# Minibinder design against a Megalocytivirus RNA polymerase subunit H-like protein

The target is the DNA dependent RNA polymerase subunit H-like protein from Megalocytivirus.

Target sequence: MNLSSLVSARGFDCSLVQQVAVNEWRIPGQLQLFDFAQERLNTTSISHLKSCVTEHNCIVLYTVATHDVLRRSSGPIRADAPCDEARVELLNKAFVRLQDIELRRAVVRDSRRLPKLQATDPCVRFFGFVRGDVVSCDEDSPWHRVYYIVV

Starting binder: SIKEEFRDLVFAVSPQFDFEVDEDELEPLTIAQMKKILKKMRERIEDIEEEGNVRYSHLVIKLFKKGIDKFIEEVEELE

Structure prediction before any mutation:
Amino acid sequence: MNLSSLVSARGFDCSLVQQVAVNEWRIPGQLQLFDFAQERLNTTSISHLKSCVTEHNCIVLYTVATHDVLRRSSGPIRADAPCDEARVELLNKAFVRLQDIELRRAVVRDSRRLPKLQATDPCVRFFGFVRGDVVSCDEDSPWHRVYYIVV
Amino acid sequence: SIKEEFRDLVFAVSPQFDFEVDEDELEPLTIAQMKKILKKMRERIEDIEEEGNVRYSHLVIKLFKKGIDKFIEEVEELE
């Protein structure tokens, strides 16, 4: 799986990525990424991953997760990292694999009338945008950018 | 491998659009079966979009459509 677009979308330098295991990549001191091999991510799997986290930011790619895991994981999850509090975020591999839409942060005079994107929207999660961010979509016509507010 | 990517995609997307796959279609997993299933997924997405009651944003629907079309092309290159 080519992860450079995800790493870059999250604001990291993808040239610094090191693969440290068949299913694990790191930017030392910054980012850790797991490609989760189990078919179903559950609370036991999450507890194990939390014990393996060594960086401040951790992304876990999954295909299927239990309802309890997804309900609890609508945003970053605090890890059990031994030295620092790390944040663990779950991203669905299919959405990462299919991602072909470019969103960029934008500034607008009045965001109250913009169409809304949910903070849980997979396109939003790919870039790591948060509630309150204003974003533009770059796949529209060159003359017609569409702006959204993340809610 | 392309077959592993296909299984990941189907497994992750199926619950999102209430798309069911017969296990007989997955064993054996051939290029023909992958194309068939991808086309059925593509049609399912269009059916849901025509109903007008999708739980995903327009951008996510566009992402799935483009991604599946692109995957079909990748599978066809293996023939």

All structures and effects described here are computed predictions, and none has been confirmed by experiment.

## 1. E74A

E74A leaves predicted affinity essentially unchanged, and the starting design remains the incumbent. In binder helix 3, E74 forms a salt bridge with target R97, whereas alanine makes no consistent contact. The salt bridges from binder E5 to target R97 and from binder D8 to target K93 also disappear. These charge pairs appear to contribute little, as is common when water competes for the charged groups.

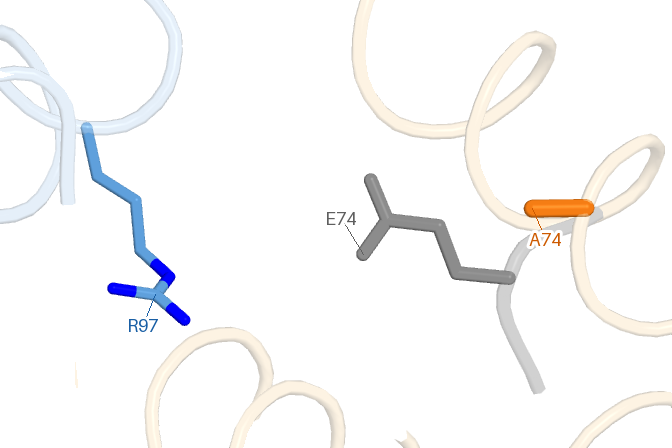
E74A is shown with target R97, with the old side chain in gray, the new one in orange and the target in blue. Throughout, dashed lines are the polar contacts of just the one model drawn; only those that persist from model to model count as bonds in the text.

## 2. F64S

F64S is predicted to destabilize the complex severely and is discarded. The aromatic ring of F64, in binder helix 3, rests against target F95 and L98. With serine in its place, the binder can no longer be positioned reliably. A small polar side chain cannot cover this hydrophobic patch, which suggests that the ring anchors the helix.

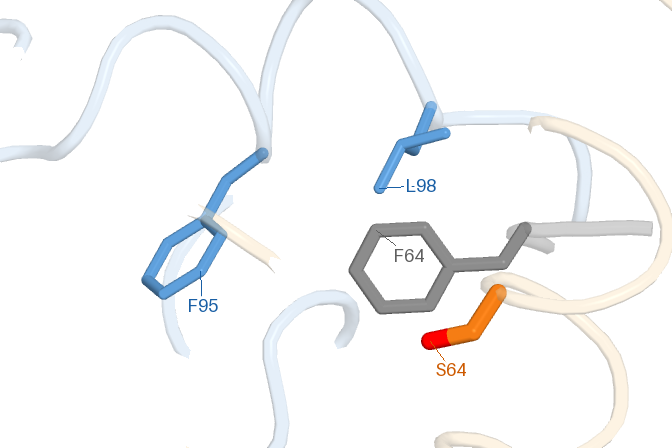
F64S is shown with target F95 and L98.

## 3. A12S

With A12S, predicted binding is about the same, so the incumbent stands. A12 in binder helix 1 touches target T63, while serine lies against target A94 instead. Binder V60 also gains contact with target F95. The position appears to accept either small side chain, with no evident benefit from the hydroxyl.

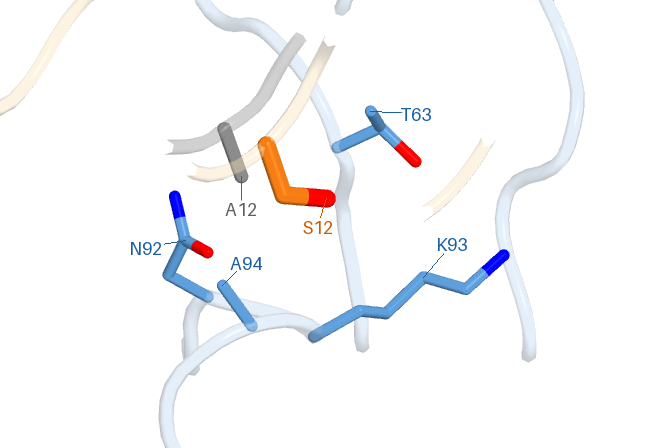
A12S is shown with target T63, N92, K93 and A94.

## 4. S57H

S57H makes no appreciable difference to predicted affinity and is not kept. S57, in the binder loop before helix 3, hydrogen bonds to target D121. Histidine trades that bond for contact with target L117 and Y148. Binder H58 gains a hydrogen bond to target Y148 and binder L59 reaches target C137, but binder D8 and A12 lose contacts in helix 1. The gains and losses may offset one another.

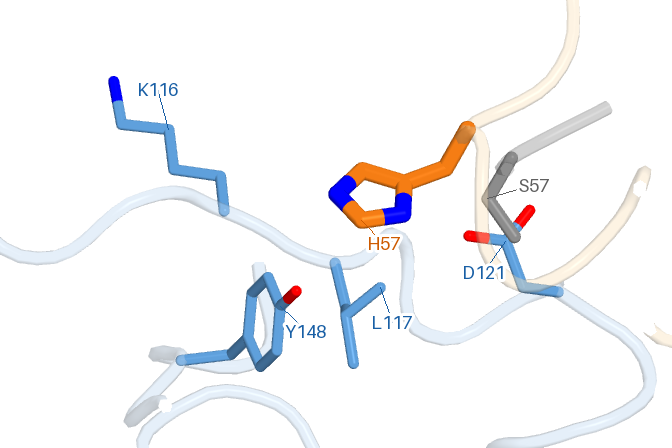
S57H is shown with target K116, L117, D121 and Y148.

## 5. K62V

Predicted affinity falls with K62V, and the change is rejected. K62 in binder helix 3 forms a salt bridge with target E139, and the valine design has no dependable modelled placement. Valine lacks both the charge and the reach to engage this acidic target loop. It is also less favorable in a helix, so the loss may not be purely electrostatic.

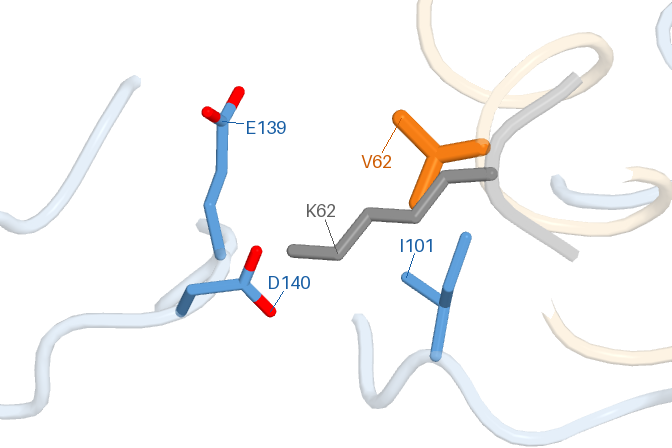
K62V is shown with target I101, E139 and D140.

## 6. P15E

P15E gives a much better predicted binder, which becomes the incumbent. P15 in binder helix 1 has no persistent contact with the target. Glutamate hydrogen bonds to target Y62 and N92 and lies against Y62 and L70. Its carboxylate suits the phenol and amide donors, and removing proline may also help the helix.

The surrounding contacts shift as well. Binder Q16 meets target P122, and binder E23 pairs with target R40. The D8 and K62 salt bridges to target K93 and E139 are lost, as is the contact of binder A12 with target T63.

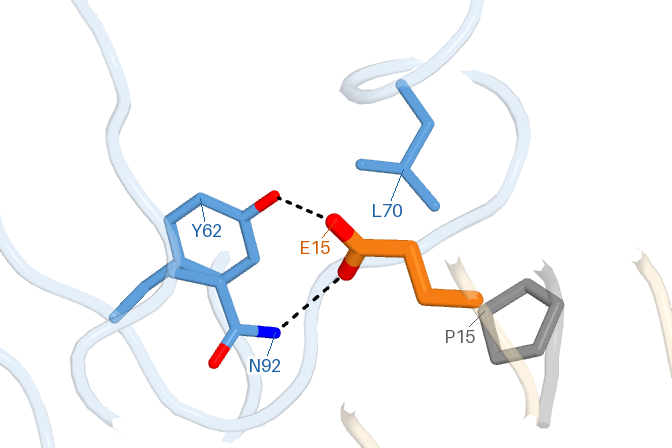
P15E is shown with target Y62, L70 and N92, with the old binder superimposed on the new pose.

## 7. E5D

E5D is neutral for predicted stability, and the P15E design remains the incumbent. Both acids, near the start of binder helix 1, form a salt bridge with target R97, and the shorter aspartate also sits against the arginine. With the charge pair preserved, side-chain length seems to matter little here.

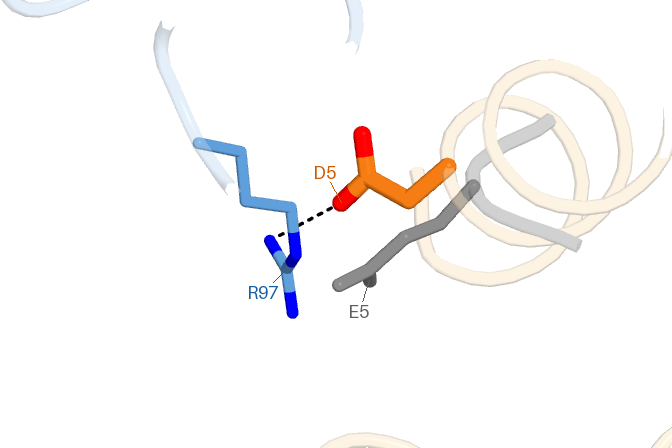
E5D is shown with target R97.

## 8. L59V

A steep fall in predicted affinity follows L59V, which is discarded. L59 in binder helix 3 nestles among target I101, L117 and Y148. With valine, the prediction fails to settle on a trustworthy complex. Hydrophobicity alone is evidently insufficient, probably because the shorter, β-branched side chain cannot reach as far into the site or fit its shape.

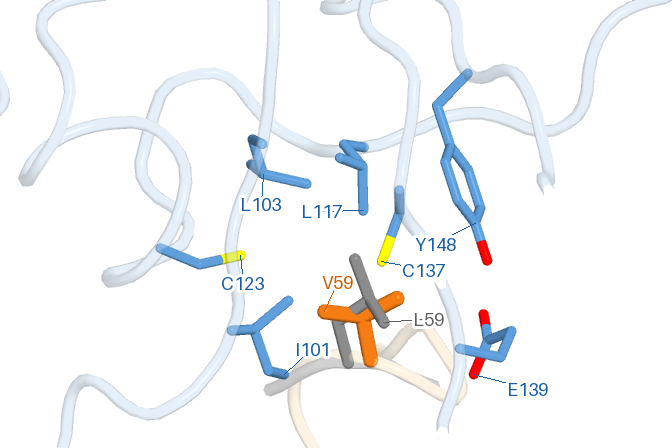
L59V is shown with target I101, L103, L117, C123, C137, E139 and Y148.

## 9. L63S

L63S is predicted to stabilize the complex and is carried forward, making P15E+L63S the incumbent. L63 in binder helix 3 presses against target L98, Q99 and I101. Serine only grazes these residues, along with target F95 and C123, and the salt bridge from binder E23 to target R40 disappears. The contacts do not explain the gain, although a smaller side chain may let the helix seat more comfortably.

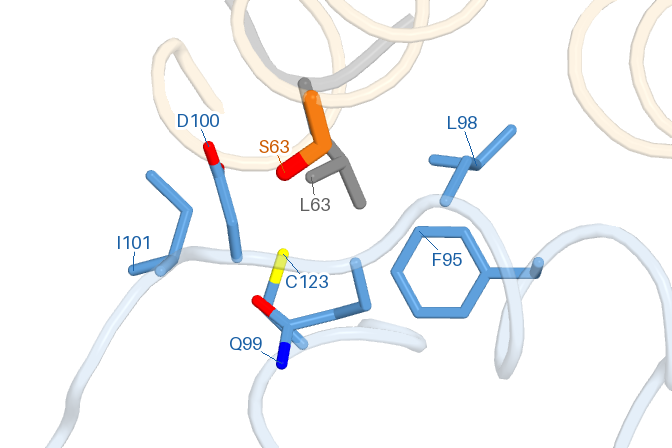
L63S is shown with target F95, L98, Q99, D100, I101 and C123.

## 10. S63M

S63M yields a poorer predicted binder, so serine stays. Methionine replaces the light touch of serine with fuller contact against target L98, Q99 and C123. Binder D8, L9 and A12 also gain contacts, with target R97, L98 and F95 respectively. Leucine and methionine thus both fare worse than serine despite touching the target more closely. This suggests that bulk is unwelcome here, though a preference for polarity could also contribute.

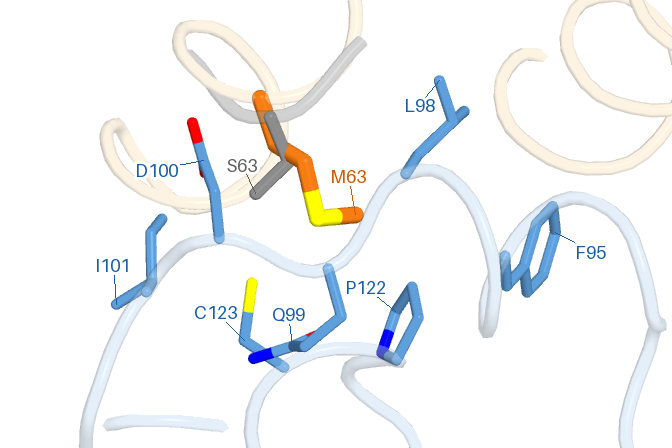
S63M is shown with target F95, L98, Q99, D100, I101, P122 and C123.

## 11. Q16I

Q16I lowers predicted affinity and is not retained. Q16 in binder helix 1 lies against target P122. Isoleucine keeps that contact and adds target A94 and F95, while binder F11 gains contact with target T63. These additions do not account for the decline. One possibility is that a branched side chain fits less well than glutamine beside the hydrogen-bonding binder residue E15.

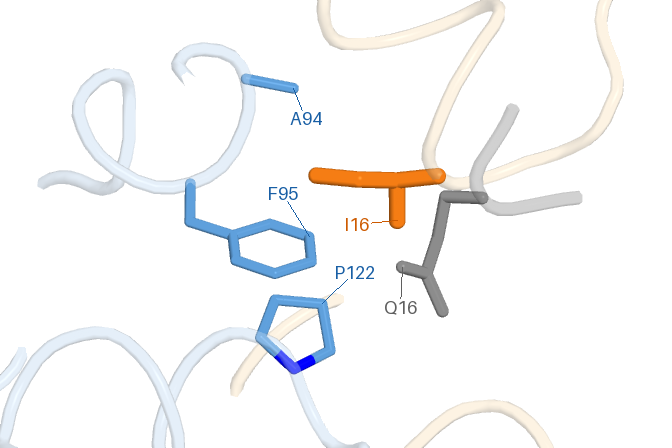
Q16I is shown with target A94, F95 and P122.

## 12. E15Q

E15Q is predicted to destabilize the complex strongly, and glutamate is kept. Glutamine still touches target L70, but it gives up the hydrogen bonds to target Y62 and N92 and bonds to the backbone of target A65 instead. The two side chains are nearly the same size, so the result points to the carboxylate as the important feature. It also suggests that proline removal alone does not explain the benefit of P15E.

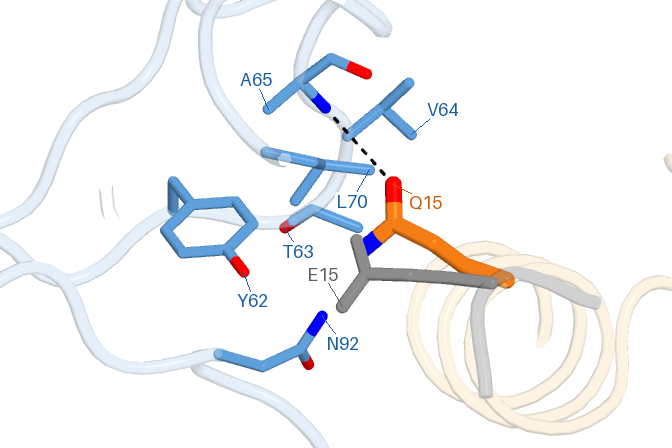
E15Q is shown with target Y62, T63, V64, A65, L70 and N92.

## 13. L9I

The L9I design is a poorer predicted binder than the incumbent and is set aside. L9 in binder helix 1 only brushes target A94 and L98, and isoleucine makes similarly faint contact with target A94 and R97. Binder K62 regains its salt bridge with target E139. These differences offer no clear explanation, and β-branching may instead disturb the binder's own helix or core.

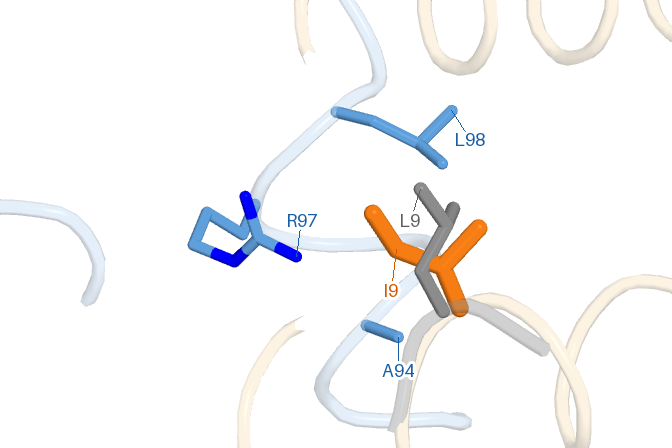
L9I is shown with target A94, R97 and L98.

## 14. Q16R

Predicted affinity falls sharply with Q16R, so the incumbent holds. Arginine lies against target F95, whereas glutamine touches target P122. Binder L9 and F71 gain contacts with target L98 and R97, but binder E15 loses its hydrogen bond to target Y62 and its close fit against Y62 and L70. That disruption is the likely cost. Both replacements of Q16 reach target F95, and neither benefits overall.

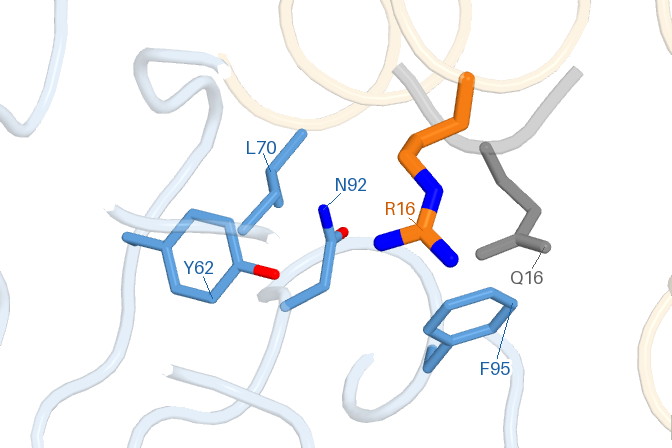
Q16R is shown with target Y62, L70, N92 and F95, with the old binder superimposed on the new pose.

## 15. E15R

E15R produces a far poorer predicted binder and is rejected. The bound arrangement becomes too uncertain to assign contacts. Arginine is longer than glutamate, carries the opposite charge and cannot accept hydrogen bonds from target Y62 and N92 through its side chain. Together with the proline and glutamine designs, this supports a specific preference for an acidic acceptor.

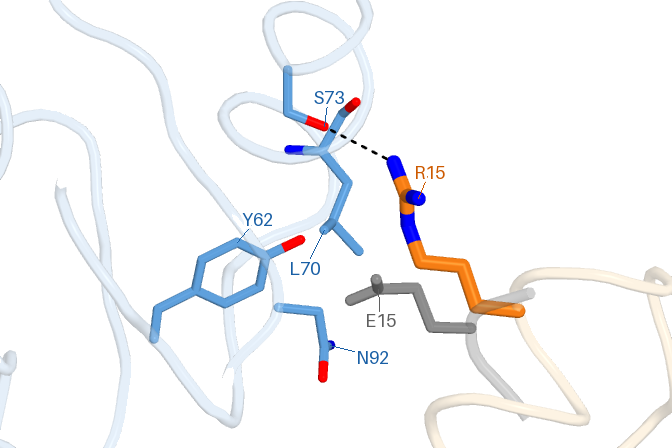
E15R is shown with target Y62, L70, S73 and N92.

## 16. D8R

D8R is predicted to destabilize the complex markedly, and aspartate is retained. In the incumbent, D8 of binder helix 1 rests against target T63. Arginine places a positive charge close to target K93, making repulsion a plausible cause. The local charge thus seems to matter even though D8 no longer forms a salt bridge with that lysine.

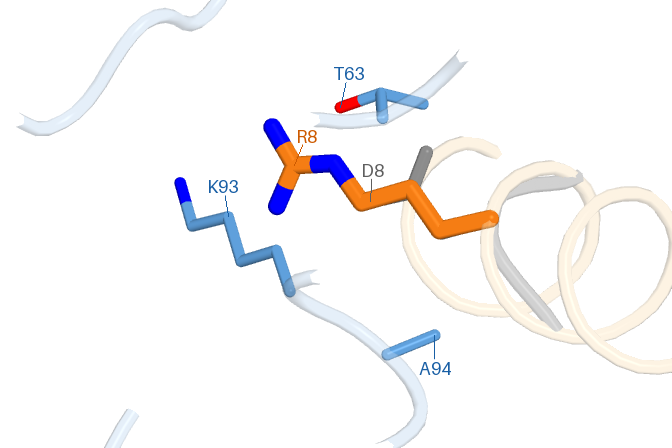
D8R is shown with target T63, K93 and A94.

## 17. H58K

Predicted affinity holds level with H58K, and the incumbent is unchanged. H58 in binder helix 3 lies against target E139 and Y148 and hydrogen bonds to both. Lysine makes no lasting target contact, despite a charge that could complement E139. The histidine contacts therefore appear dispensable, however favorable they look in the model.

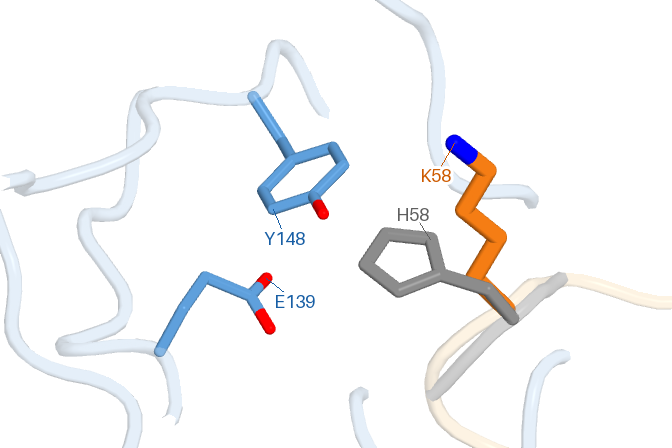
H58K is shown with target E139 and Y148.

## Final design and target preferences

The best design is P15E+L63S, a much better predicted binder than the starting design, with a confidently modelled interface.

Final binder: SIKEEFRDLVFAVSEQFDFEVDEDELEPLTIAQMKKILKKMRERIEDIEEEGNVRYSHLVIKSFKKGIDKFIEEVEELE

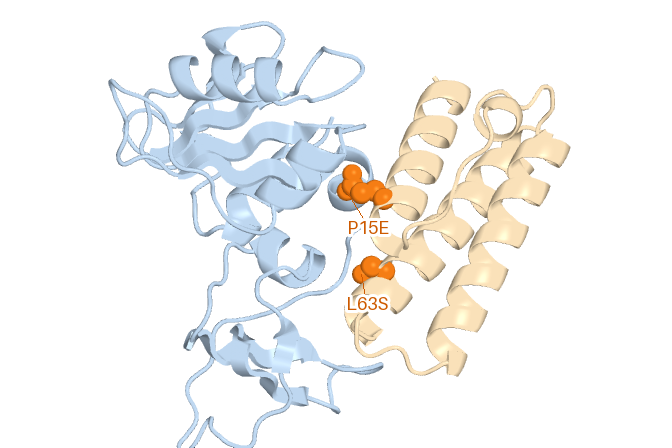
The final complex is shown with the target in pale blue, the binder in pale orange and the side chains that differ from the start as orange spheres.

The predictions favor an interface carried by binder helices 1 and 3. Helix 1 does best with glutamate at position 15, hydrogen bonded to target Y62 and N92, and with glutamine beside it against target P122. Helix 3 relies on leucine at 59 against target L117 and Y148, and on phenylalanine at 64 against target F95 and L98. Between these hydrophobic anchors, a small serine at 63 is preferred.

The favored charges complement the target: aspartate at binder position 8 near target K93, and lysine at 62 by the acidic loop, where it pairs with target D140 in the final design. Binder positions 5, 12, 57, 58 and 74 tolerate the one change tried at each.

The predictions argue against shrinking binder residues 59 or 64, placing bulky hydrophobic residues at 63, or removing the carboxylate at 15. They also disfavor arginine at 8, 15 or 16, isoleucine at 9 or 16, and valine at 62. Additional contacts alone are an unreliable guide to predicted affinity for this target.